Engineer: The site on our target, an Mth938-like domain-containing protein from Alphaproteobacteria, mixes exposed hydrophobic side chains with glutamates and arginines. How does a nanobody cover the greasy parts without leaving a buried charge unpaired? Here are the sequences, numbered sequentially along each chain, with no antibody numbering scheme.

Target: MDVTPRISSDSKVIQAYKGGKFKVSGEDFSGGVMVFPTDVKPWSAAENINQLTEEDFAPILAAKDDFEVLLIGTGADFAFLDPKLKAFLQKNGITPELMNTGAACRTFNVLLSEGRKVCAAMLPA

Starting nanobody: QVQLQESGGGLVQAGGSLRLSCAASGRTPSLFRAGWFRQAPGTEREFVAAIYVIVGSTYYADSVKGRFTISIDKAKNTVYLQMNSLKPEDTAVYYCAAKVLSPDGKLSYYWGQGTQVTVSS

Analyst: Every structure and binding outcome here is computed, not measured. In the starting model, the nanobody's CDR2 lies against a target helix and strand, while CDR1 and CDR3 converge on the strand's Glu97. Framework Phe47 meets the target's loop residue Phe80. This design is the current lead.

Engineer: What do I54H, L101I and Y109R do together? The binder's Ile54, in CDR2, rests on the target's helical Val110 and Leu111. In CDR3, Leu101 lies against target Arg116, and Tyr109 has no steady partner.

Analyst: Predicted binding is weaker, with no reliable pose to inspect. Polar histidine may suit that greasy helix poorly, but the three mutations cannot be separated.

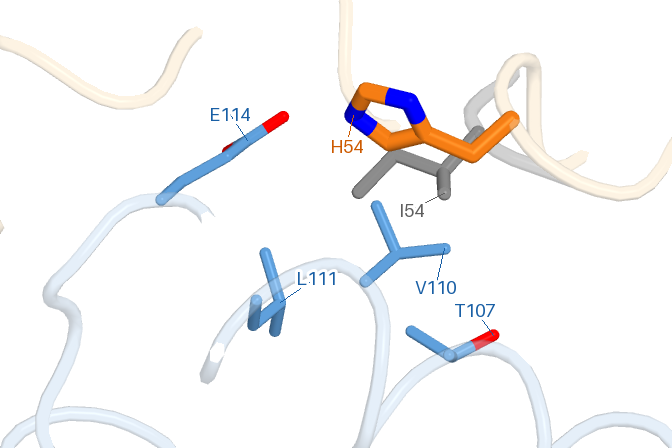
I54H near target Thr107, Val110, Leu111 and Glu114, with the old side chain gray, the new one orange and target residues blue. Here and below, any dashes link polar atoms that lie close in one sampled model; the text goes by what most predictions agree on, which may be fewer bonds.

Engineer: And L101S alone, replacing the leucine against the target's Arg116?

Analyst: That design is predicted to bind far worse, and its placement is uncertain. Arginine has a hydrocarbon stem, which leucine can cover and small, polar serine probably cannot.

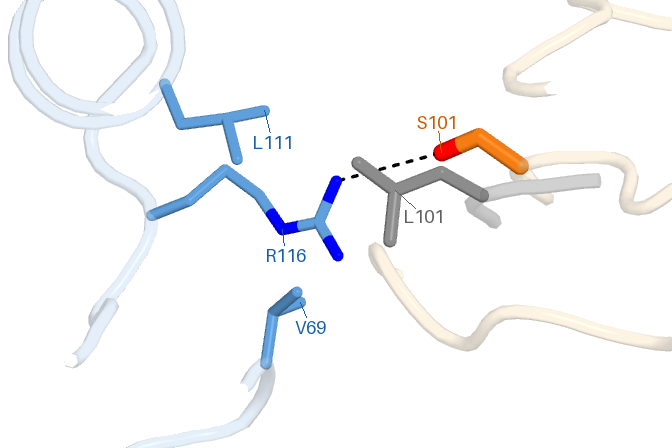
L101S beside target Val69, Leu111 and Arg116.

Engineer: Take L101P, D104N and Y109L, all in CDR3. Leu101 meets target Arg116, Asp104 grazes target Glu68 and Arg116, and Tyr109 makes no lasting contact.

Analyst: Predicted binding is much weaker, and no dependable pose emerges. Proline removes the leucine side chain and constrains the backbone, though the other mutations may contribute.

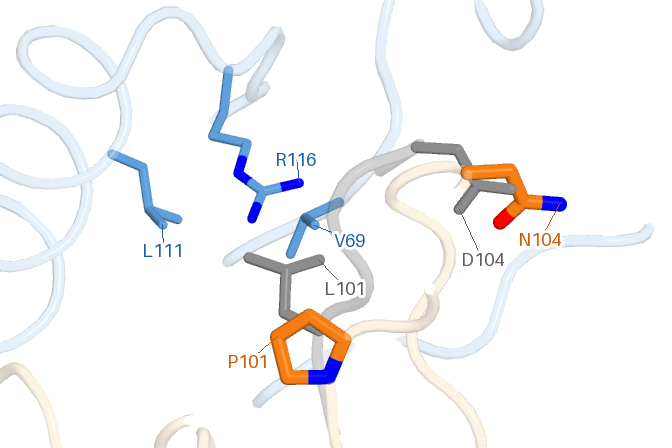
L101P and D104N, overlaid on the earlier pose, with target Val69, Leu111 and Arg116.

Engineer: The binder's Arg33, in CDR1, forms a salt bridge with target Glu97. How does R33K fare?

Analyst: It is predicted to bind worse, with no trustworthy pose. Lysine keeps the charge, so I infer that arginine's reach or its flat, hydrogen-bonding guanidinium group matters.

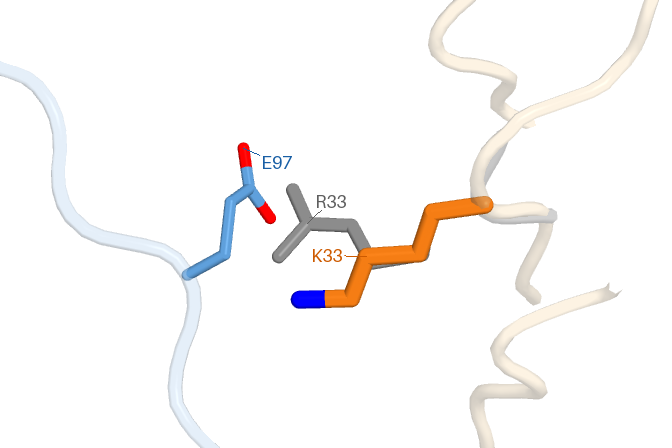
R33K, overlaid on the earlier pose, with target Glu97.

Engineer: What about S102A? That CDR3 serine hydrogen-bonds to target Arg116 through its backbone.

Analyst: Predicted binding is about the same. Ala102 keeps the backbone bond, which suggests the hydroxyl is dispensable. With no gain, the mutation is not carried forward.

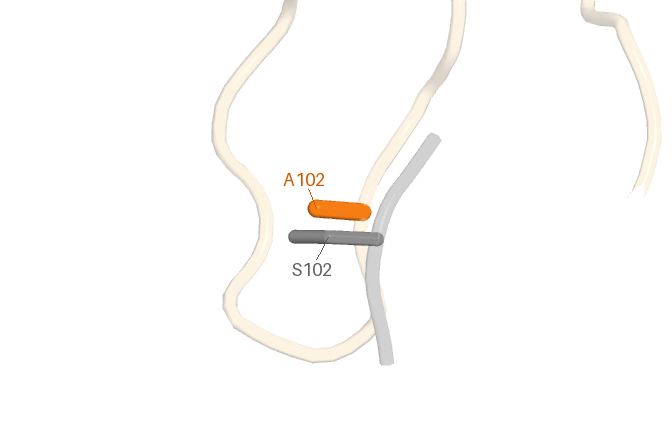
S102A, with no target residue close enough to be drawn.

Engineer: Consider I54Y, P103N and L107I. Ile54 covers target Val110 and Leu111, while in CDR3, Pro103 brushes target Arg116 and Leu107 contacts the target strand at Val69.

Analyst: The combination is predicted to bind far worse, and the model settles on no clear arrangement. Tyrosine could be too bulky against the helix, but no mutation is isolated.

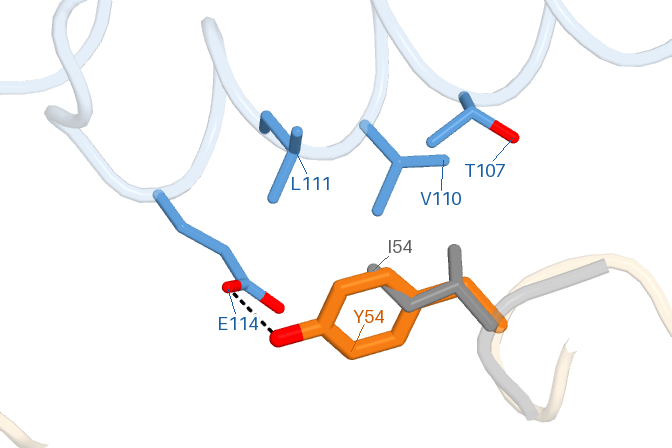
I54Y near target Thr107, Val110, Leu111 and Glu114.

Engineer: The binder's Phe32, in CDR1, leans on target Glu97. What happens with F32G?

Analyst: Predicted binding becomes far weaker, leaving no credible pose. Glycine removes the ring and adds flexibility, so it probably both leaves a gap and loosens the loop that carries Arg33.

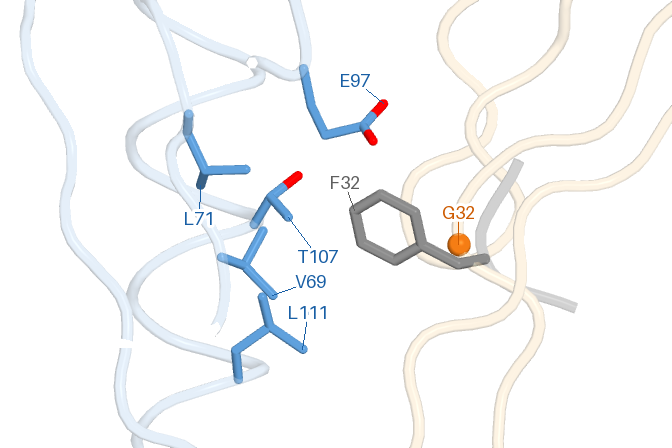
F32G, overlaid on the earlier pose, with target Val69, Leu71, Glu97, Thr107 and Leu111.

Engineer: And Y52L? This CDR2 tyrosine lies across target Glu97, Leu98 and Met99, hydrogen-bonding to Glu97 and to the Leu98 backbone.

Analyst: Predicted binding is essentially unchanged. Leu52 keeps only the Met99 contact, but the binder's Arg33 picks up a hydrogen bond to the Leu98 backbone, which may compensate. The current lead keeps its tyrosine.

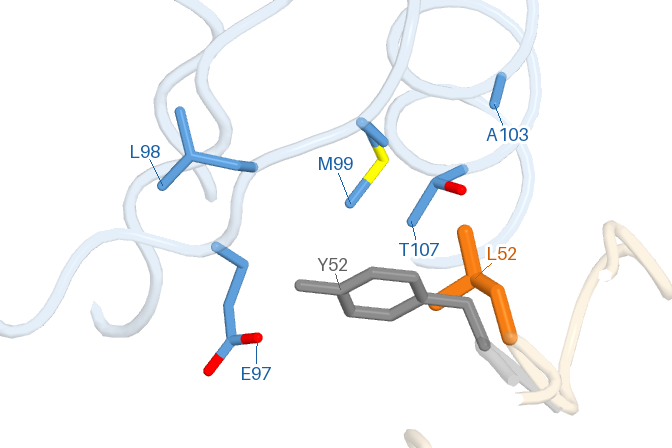
Y52L with target Glu97, Leu98, Met99, Ala103 and Thr107.

Engineer: Suppose CDR2 takes Y52F, V55I and Y59P. Tyr52 spans that same target strand, Val55 touches the target helix at Arg106, and Tyr59 meets the target's loop residue Phe78.

Analyst: This design is predicted to bind much worse, and its pose is unresolved. Losing the Tyr52 hydroxyl is an incomplete explanation, since leucine is tolerated there. Proline at 59 could distort the backbone as well as removing a ring.

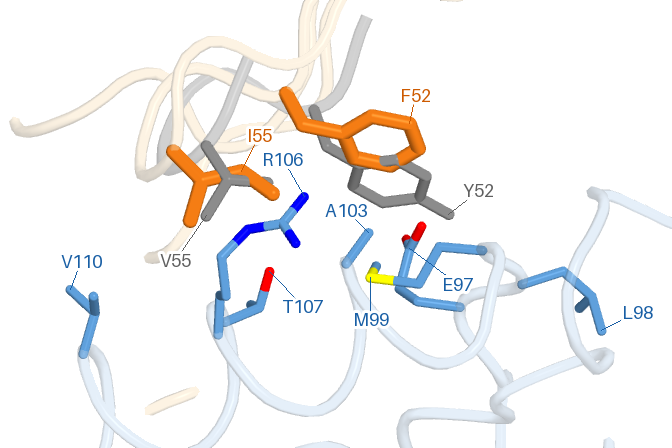
Y52F and V55I with target Glu97, Leu98, Met99, Arg106 and Val110.

Engineer: What does Y59D do by itself, replacing the ring against target Phe78?

Analyst: Far weaker binding is predicted, without a reliable pose. A short, charged aspartate is costly to strip of water and probably offers the phenylalanine little surface in return.

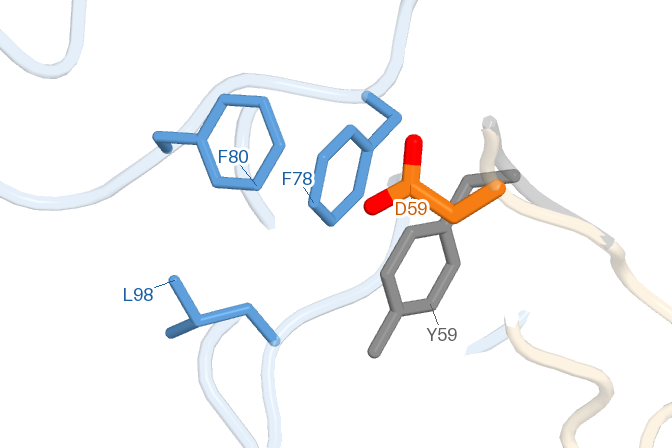
Y59D, overlaid on the earlier pose, with target Phe78, Phe80 and Leu98.

Engineer: How about S57I, L101F and L107D? Ser57, in CDR2, skims target Ala103, Leu101 contacts target Arg116, and Leu107 sits on target Val69.

Analyst: Predicted binding is weaker, and the placement is unclear. Aspartate beside a valine and near the target's glutamates looks unfavorable, though either larger side chain could also crowd the interface.

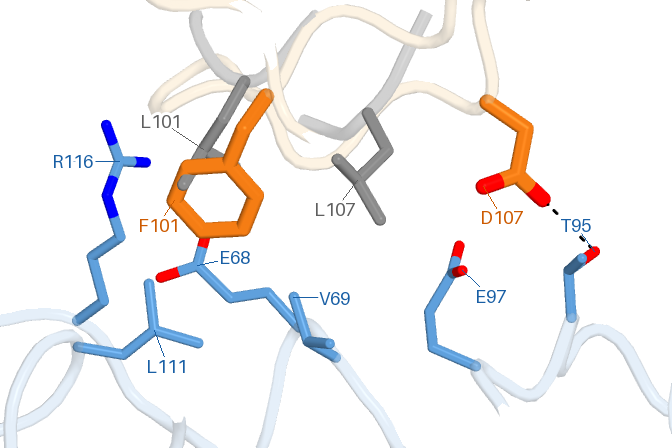
L101F and L107D with target Glu68, Val69, Glu97 and Arg116.

Engineer: Take F32R, Y52W and G105K. Phe32 and Tyr52 both contact target Glu97, and Gly105, in CDR3, lightly touches target Glu68 and Arg116.

Analyst: Together they are predicted to bind far worse, with no convincing pose. Adding positive charge near glutamates is apparently not enough, perhaps because the lost phenylalanine or the bulky tryptophan spoils the fit.

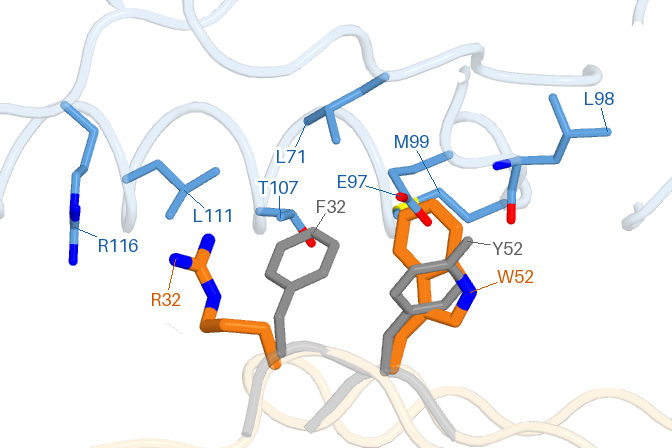
Y52W and F32R, overlaid on the earlier pose, with target Glu97, Leu98, Met99 and Arg116.

Engineer: What of Y59G, L101V and Y109W? Tyr59 rests on target Phe78 and Leu101 on target Arg116, while Tyr109 has no consistent contact.

Analyst: Predicted binding is much weaker, and no firm pose results. The design shrinks side chains at positions that are sensitive individually, so lost packing is plausible, but I cannot apportion it.

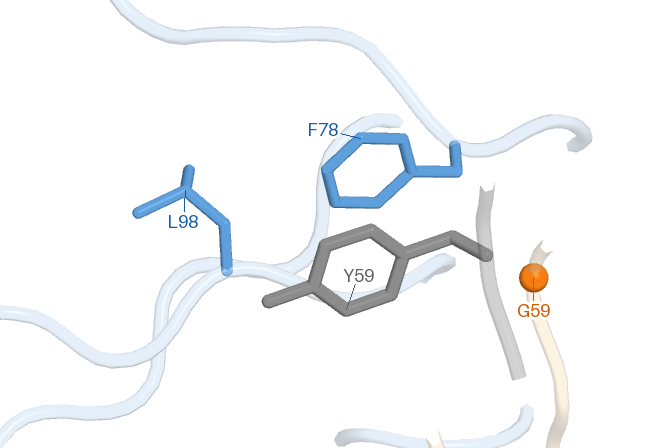
Y59G with target Phe78 and Leu98.

Engineer: Consider S102G, P103N and L107M in CDR3. Ser102 makes the backbone bond to target Arg116, Pro103 grazes that arginine, and Leu107 lies on target Val69.

Analyst: Predicted binding is stronger, and this becomes the current lead. Gly102 retains the backbone bond, Asn103 still only grazes Arg116, and Met107 just brushes Val69 and Glu97. The binder's Leu101 now reaches Val69 too. A more flexible loop may let that leucine settle in, although no single mutation can take the credit.

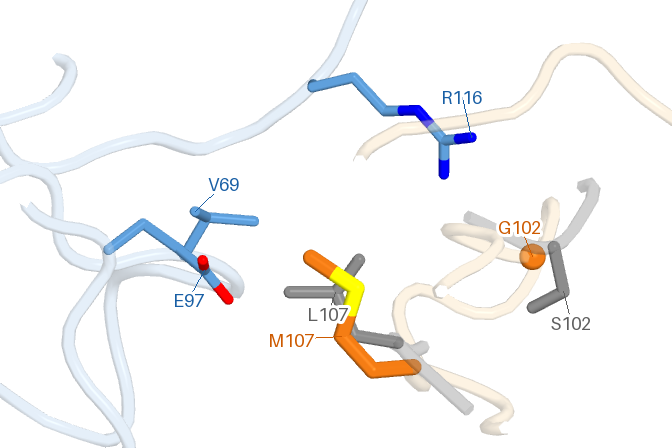
L107M and S102G with target Val69, Glu97 and Arg116.

Engineer: On that lead, what do A34M, G56D and Y59F do? Ala34 in CDR1 and Gly56 in CDR2 have no steady target contacts, and Tyr59 here meets both Phe78 and Phe80 of the target.

Analyst: The design is predicted to bind better and takes over as the current lead. Phe59 keeps both aromatic contacts, suggesting the hydroxyl is unnecessary. Met34 and Asp56 gain no steady partners, and the binder's Val55 loses a contact with target Ala103. These contacts do not explain the gain.

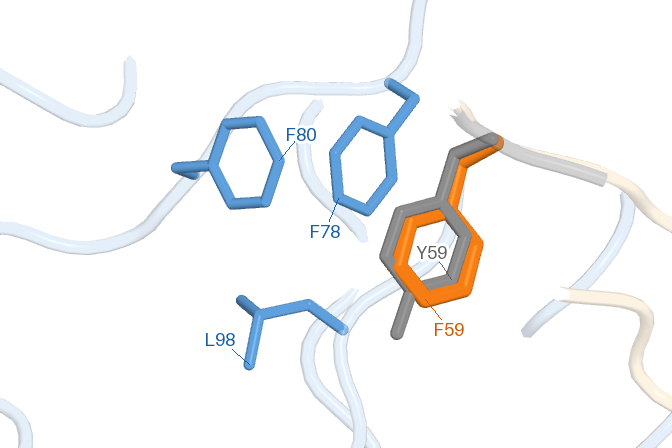
Y59F with target Phe78, Phe80 and Leu98.

Engineer: And I54L? In the current lead, Ile54 rests on target Val110 only.

Analyst: Stronger binding is predicted, so the mutation is kept. Leu54 contacts both Val110 and Leu111. Leucine branches farther from the backbone than isoleucine, which probably helps it span the pair.

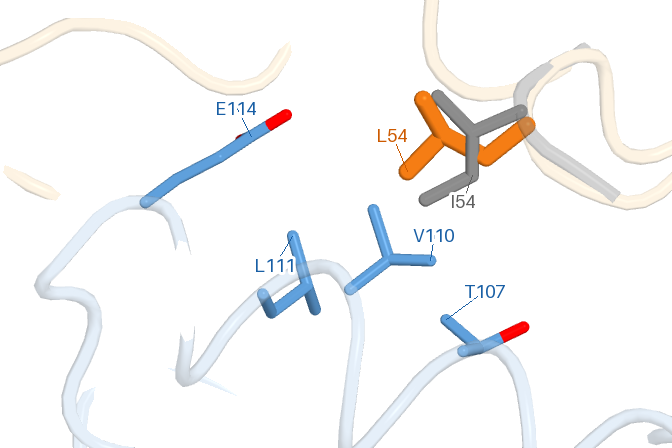
I54L with target Thr107, Val110, Leu111 and Glu114.

Engineer: Which design comes out best overall?

Analyst: That one, carrying A34M, I54L, G56D, Y59F, S102G, P103N and L107M. It is predicted to bind far better than the start, and its interface is modelled with confidence.

Final nanobody: QVQLQESGGGLVQAGGSLRLSCAASGRTPSLFRMGWFRQAPGTEREFVAAIYVLVDSTFYADSVKGRFTISIDKAKNTVYLQMNSLKPEDTAVYYCAAKVLGNDGKMSYYWGQGTQVTVSS

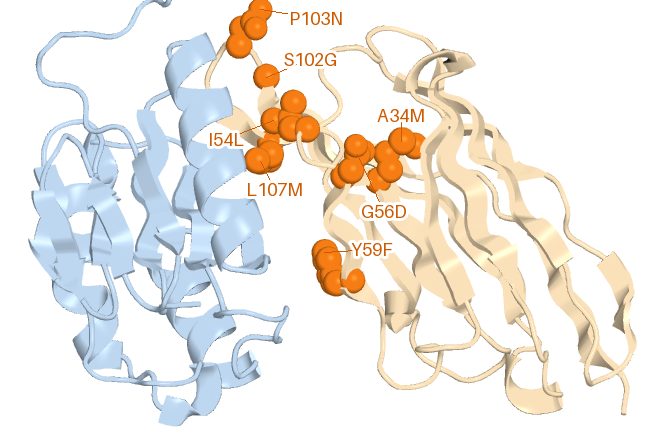
The whole final complex, with the target pale blue, the binder pale orange and side chains that differ from the start as orange spheres.

Engineer: So what does this target want from a binder?

Analyst: The predictions favor surrounding the target's Glu97 with salt bridges from the binder's Arg33 and Lys99 and the ring of Phe32. Tyr52 adds hydrogen bonds along that strand, though leucine does about as well. They also favor leucine at binder position 54 for target Val110 and Leu111, with Val55 against Arg106 and Thr107, and aromatic rings at 47 and 59 for the loop bearing Phe78 and Phe80. Leucine at 101 covers target Val69 and Arg116, while position 102 bonds to Arg116 through its backbone and accepts small residues. Lys99 and Phe47 are never varied, so their roles rest on contacts alone.

The clearest things the predictions disfavor are glycine at 32, lysine at 33, aspartate at 59 and serine at 101. Histidine or tyrosine at 54, and other replacements for Leu101, are suspect too, but appear only alongside other mutations.